Biochemist: The target is small ribosomal subunit protein uS8 from Synechocystis sp., and its site is a patch of strands and loops. The binder is a 70-residue helical miniprotein.

Target sequence: MASTDTISDMLTRIRNACAVRHSTTQVPTTKMTLSIAKVLKSEGFIEDYSETGEGINKMLVLTLKYKGKTRQPLINTLQRVSKPGLRVYSPSKKIPRVLGGIGIAIVSTSHGIMTDREARRQGIGGEILCYIW

Starting binder: PSSEEEEEIKERIMEYLREIERMPPKILREFQEELDEIIVMGDLRDILKAVEKLYKKMMKARKELEEENQ

Here is the predicted structure of the unmutated complex.
Amino acid sequence: MASTDTISDMLTRIRNACAVRHSTTQVPTTKMTLSIAKVLKSEGFIEDYSETGEGINKMLVLTLKYKGKTRQPLINTLQRVSKPGLRVYSPSKKIPRVLGGIGIAIVSTSHGIMTDREARRQGIGGEILCYIW
Amino acid sequence: PSSEEEEEIKERIMEYLREIERMPPKILREFQEELDEIIVMGDLRDILKAVEKLYKKMMKARKELEEENQ
Repeated sequence: MASTDTISDMLTRIRNACAVRHSTTQVPTTKMTLSIAKVLKSEGFIEDYSETGEGINKMLVLTLKYKGKTRQPLINTLQRVSKPGLRVYSPSKKIPRVLGGIGIAIVSTSHGIMTDREARRQGIGGEILCYIW
Repeated sequence: PSSEEEEEIKERIMEYLREIERMPPKILREFQEELDEIIVMGDLRDILKAVEKLYKKMMKARKELEEENQ
């Protein structure tokens, strides 16, 4: 059976592609995966994203980013936090800083998907989807 | 710390984390809760001390595992 956790699927595809140093990876396009991709690009973890295909078969193409002659992925780790069956919510004051600011938390709020820094700045809490560093 | 010192601390933290991720899966599972606590610490110097201590614990555990499997 296909997984119902589209966020975990997206994170796994990114992780696997980075491990083998692929230039791109594809994930199904949803409102959630698109919103996460926007945060990854704005925070510099991926180079770009684009959509391909039509309708329910739309795929989101993520262009991965590497650094140096060893081609180290800029995305070192992606960790799923809130899961179906065990949701993790945090008020704005308790949203953690990831590795003292080295990484980010992606937070789903009533005002959209944003980083921990943006959520704290706006004074809104939400569901902590994942950590990235 | 100055901006240059802060960047050096961040780089040392990331070096330890990359080494930790290369540990055998059995060792990674054993120490995952401790790693999760470090990830959400707020101070870079405290994070560096904690990740270094964790790395040393993991290296010791790996050596013990290798000796058991001789």

How do they meet?

Structural biologist: Every structure here is modelled, and every outcome reflects a computed interface score rather than an experiment. On binder helix 1, K10, I13 and M14 rest against target I102, and L17 against target L99. On helix 2, D36, I39 and V40 reach target Q79, P96, L99, Y131 and W133. On helix 3, L44 and I47 meet the target's L99 loop.

Biochemist: Call the best design so far the parent sequence. The first candidate is E21H, replacing a helix 1 glutamate that grazes target N76 and T77. What happens?

Structural biologist: It ranks about level, so the parent sequence stays. H21 leans on target T77 and W133, but binder M14 and L44 lose contact with target I102 and G100, respectively, perhaps cancelling any gain.

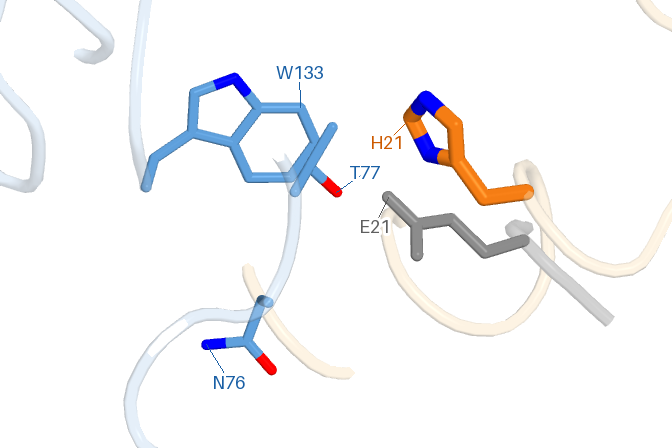
E21H beside target N76, T77 and W133, with the old side chain gray, the new one orange and target residues blue. Each close-up shows one of several predicted models, with close polar atoms joined by dashes; the description keeps to bonds found in a majority of the models.

Biochemist: What about L17F/D36Y? L17 touches target L99, and D36 hydrogen-bonds to target Q79.

Structural biologist: That scores far below the parent sequence, with no reliable binding pose. Two aromatic rings may crowd the interface, though either edit could be responsible.

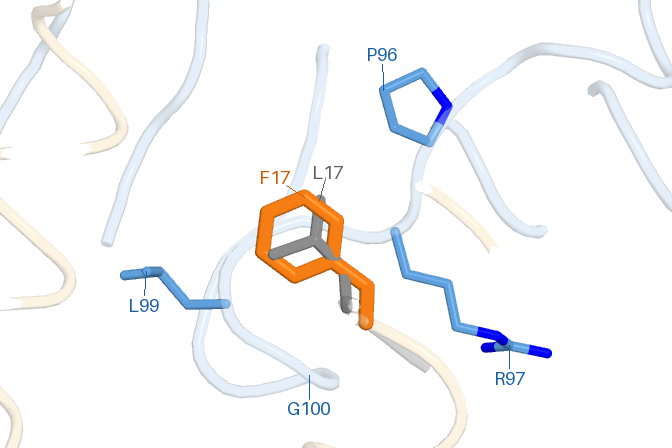
L17F near target P96, R97, L99 and G100, with the old binder overlaid on the new pose.

Biochemist: And K10R/E21A/R29E? K10 lies against target I102, E21 grazes the strands, and R29 on helix 2 has no lasting contact.

Structural biologist: It probably ranks lower. R10 keeps target I102, while A21 and E29 have no steady partner. Binder M14 loses target I102 and W133, which might account for a decline.

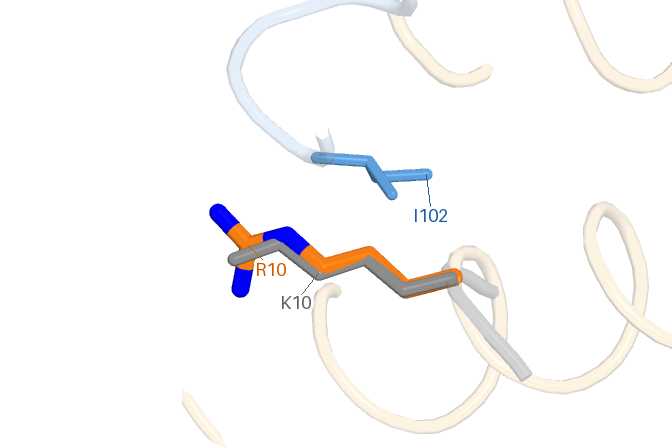
K10R beside target I102.

Biochemist: K10F/V40Q changes that lysine and the valine resting on target P96 and Y131. How does it fare?

Structural biologist: It is predicted to be very damaging, and the binder's placement becomes uncertain. A polar amide may suit those target rings poorly, but the effect of F10 cannot be separated out.

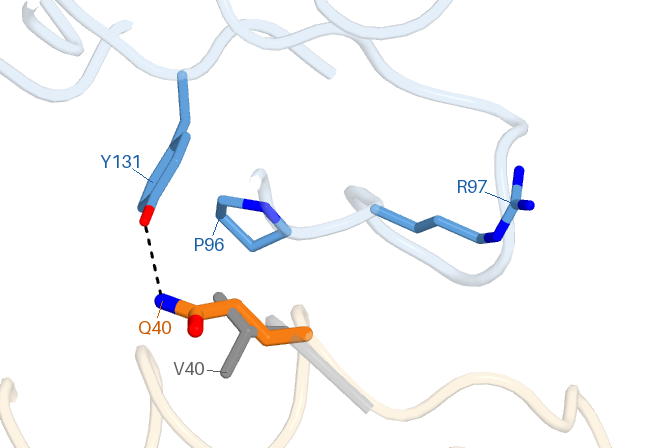
V40Q near target P96, R97 and Y131.

Biochemist: In I13Y/G42T, I13 starts against target I102, and G42, in a binder loop, skims target G100. The result?

Structural biologist: It is inferior by the score. Y13 touches target L99 and I102 and hydrogen-bonds to the L99 backbone, while binder K10 bonds to the target G100 backbone. However, binder M14, I39 and L44 lose target N76, W133 and G100, respectively. The new bonds may not repay that lost packing.

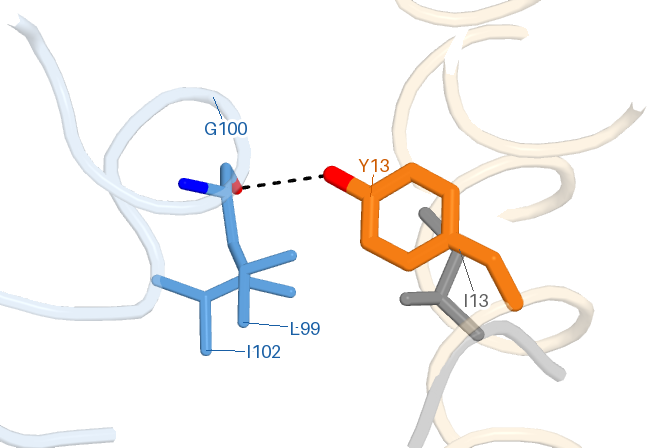
I13Y with target L99, G100 and I102.

Biochemist: M14 contacts target N76, I102 and W133. What does M14S do?

Structural biologist: It ranks far lower, and no dependable pose emerges. Serine is probably too short and polar to span the surface that methionine covers.

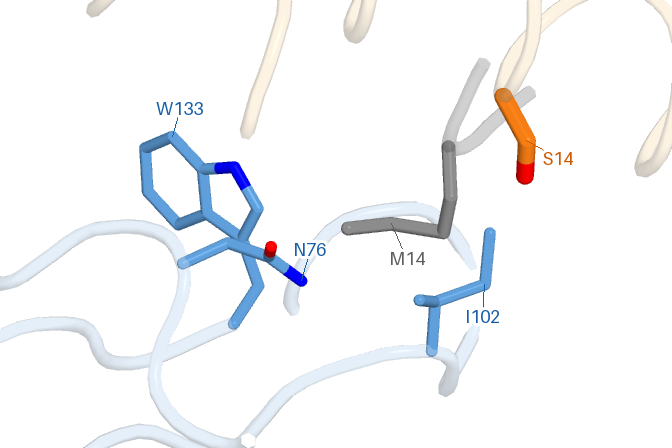
M14S among target N76, I102 and W133.

Biochemist: And I39V? I39 sits against target W133 and shares a backbone hydrogen bond with target L99.

Structural biologist: This candidate ranks higher and becomes the parent sequence. V39 keeps both interactions and adds target Y131. Valine is still branched and hydrophobic but one carbon smaller, so it may settle more snugly against the two rings.

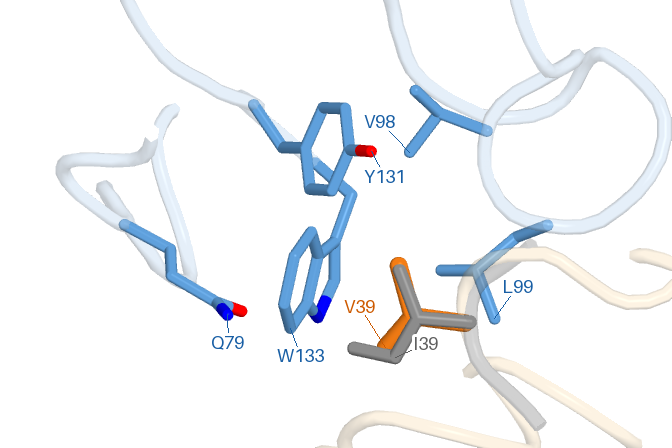
I39V with target Q79, V98, L99, Y131 and W133.

Biochemist: S3P/E7R/K60A alters residues on helices 1 and 3 that have no stable target contact. Does it matter?

Structural biologist: It is predicted to be harmless, with no clear gain, and is not kept. The new residues also lack steady contacts. Elsewhere, binder E21 gains a hydrogen bond to target N76 while V39 loses target Y131, among shifts that may balance out.

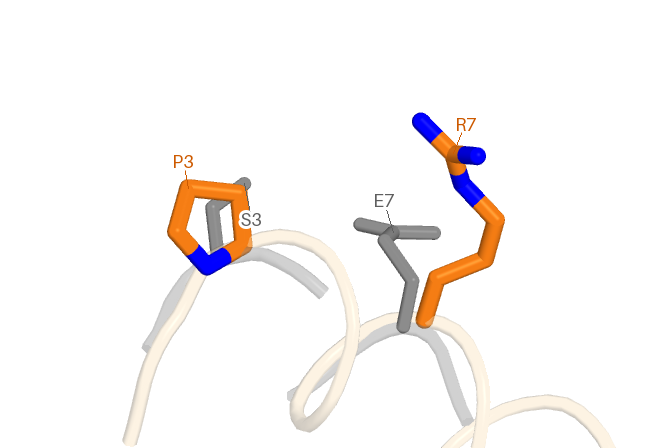
S3P and E7R, with no target residue near enough to draw.

Biochemist: How about E8R/E21A/E67A? E8 on helix 1 and E67 on helix 3 lack steady partners, and E21 brushes target N76 and T77.

Structural biologist: It scores below the parent sequence. None of the new residues holds the target, although binder L17 gains target W133. The contacts don't explain the drop.

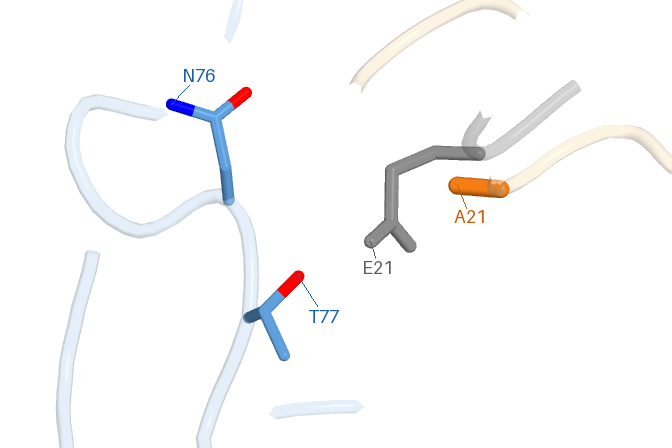
E21A near target N76 and T77.

Biochemist: L35M/D36N changes neighbors on helix 2. L35 has no persistent contact, and D36 bonds to target Q79. What is predicted?

Structural biologist: The pair is superior by the score and joins V39 in the parent sequence. M35 reaches target W133, which binder M14 releases, and N36 keeps the Q79 hydrogen bond. Flexible methionine often fits well against aromatic rings, but this candidate alone cannot assign the credit.

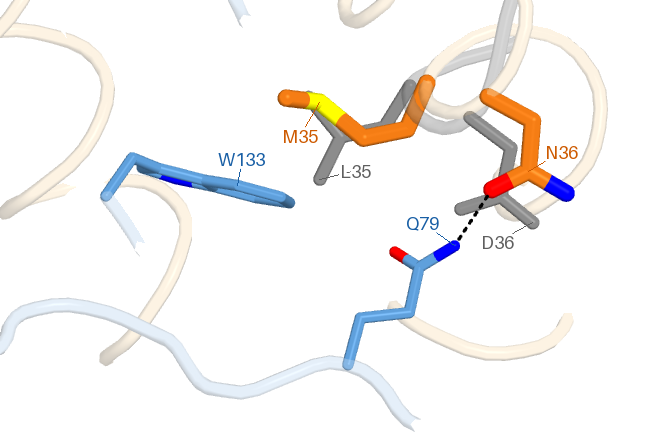
L35M and D36N with target Q79 and W133.

Biochemist: What of K10M/L17N/V39F? K10 touches target I102 and L17 touches target L99, while V39 bonds to that leucine's backbone and meets target Y131 and W133.

Structural biologist: It is predicted to be very harmful, leaving no trustworthy pose. Phenylalanine could overfill position 39, or asparagine could spoil the hydrophobic contact at 17, but no edit is isolated.

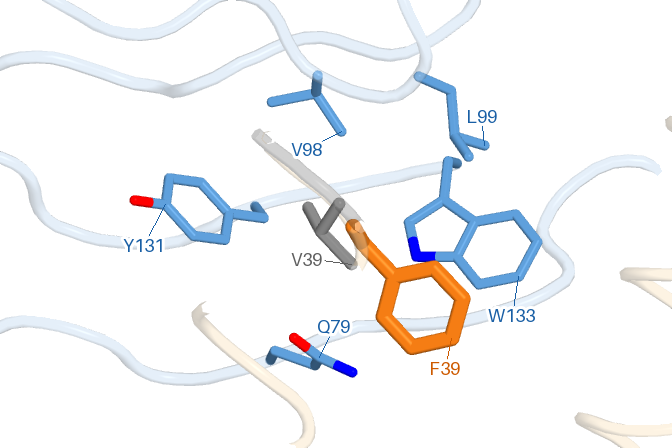
V39F with target Q79, V98, L99, Y131 and W133.

Biochemist: M35L restores leucine where methionine meets target W133. How does that compare?

Structural biologist: It scores far below the parent sequence. L35 only grazes W133, and binder L44 loses target I102, although M14 regains the tryptophan. Since N36 remains, this isolates the value of M35, probably its longer, unbranched reach.

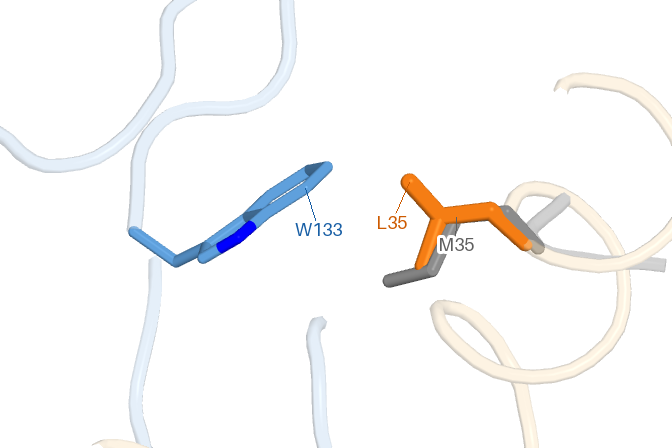
M35L beside target W133.

Biochemist: And M35F/N36D, replacing the residues that contact target W133 and Q79?

Structural biologist: That ranks lower. F35 still lies against W133, but D36 scarcely reaches Q79, and binder E21 loses a hydrogen bond to target T77. The rigid ring, the restored charge or both may disturb the fit.

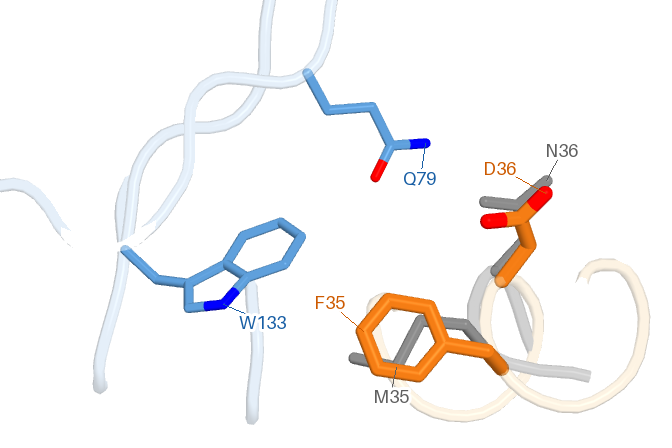
M35F and N36D with target Q79 and W133.

Biochemist: In E21A/K26E/E67A, E21 starts out bonded to target T77, while K26 on helix 2 and E67 have no regular contact. What follows?

Structural biologist: It is predicted to be advantageous and becomes the parent sequence. A21 only brushes target N76 and T77, and E26 and A67 have no steady partners. Binder R18 no longer sits close to target K67, possibly easing repulsion between positive charges. Yet E21A/E67A ranks lower alongside E8R in an earlier parent sequence, so the surrounding charge may matter, and no single edit earns the credit.

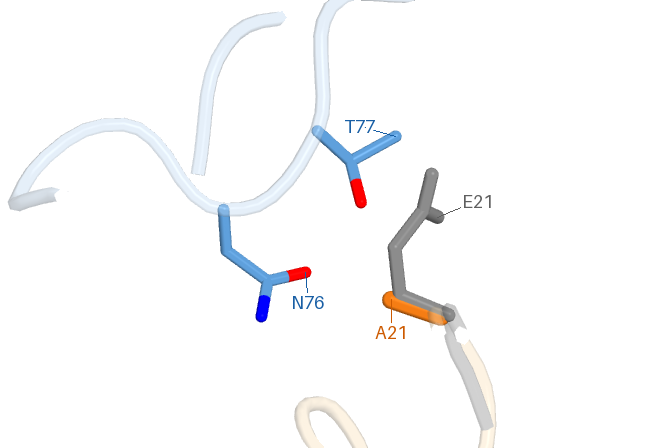
E21A beside target N76 and T77.

Biochemist: Which design is best overall?

Structural biologist: That one, carrying E21A/K26E/L35M/D36N/I39V/E67A. It ranks far above the start, with a confidently predicted interface.

Final binder: PSSEEEEEIKERIMEYLREIARMPPEILREFQEEMNEIVVMGDLRDILKAVEKLYKKMMKARKELEAENQ

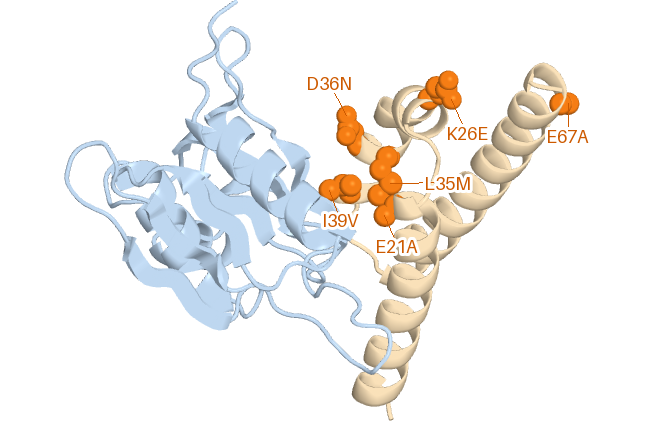
The whole final complex, with the target pale blue, the binder pale orange and side chains that differ from the start as orange spheres.

Biochemist: So what does this target want from a binder?

Structural biologist: The predictions favor closely fitted hydrophobic side chains. Binder K10, I13 and M14 cover target I102, L17 and I47 cover L99, L44 meets G100, and V40 rests on P96 and Y131. Single edits give the clearest preferences: methionine over serine at 14, methionine over leucine at 35 against target W133, and valine over isoleucine at 39, whose backbone bonds to target L99. The amides of binder Q32 and N36 supply hydrogen bonds to target Q79.

The predictions disfavor shortening either methionine in those ways. Less certainly, because the edits come in groups, they argue against aromatic rings at binder positions 10, 13, 17, 35, 36 and 39, and against polar replacements for L17 or V40.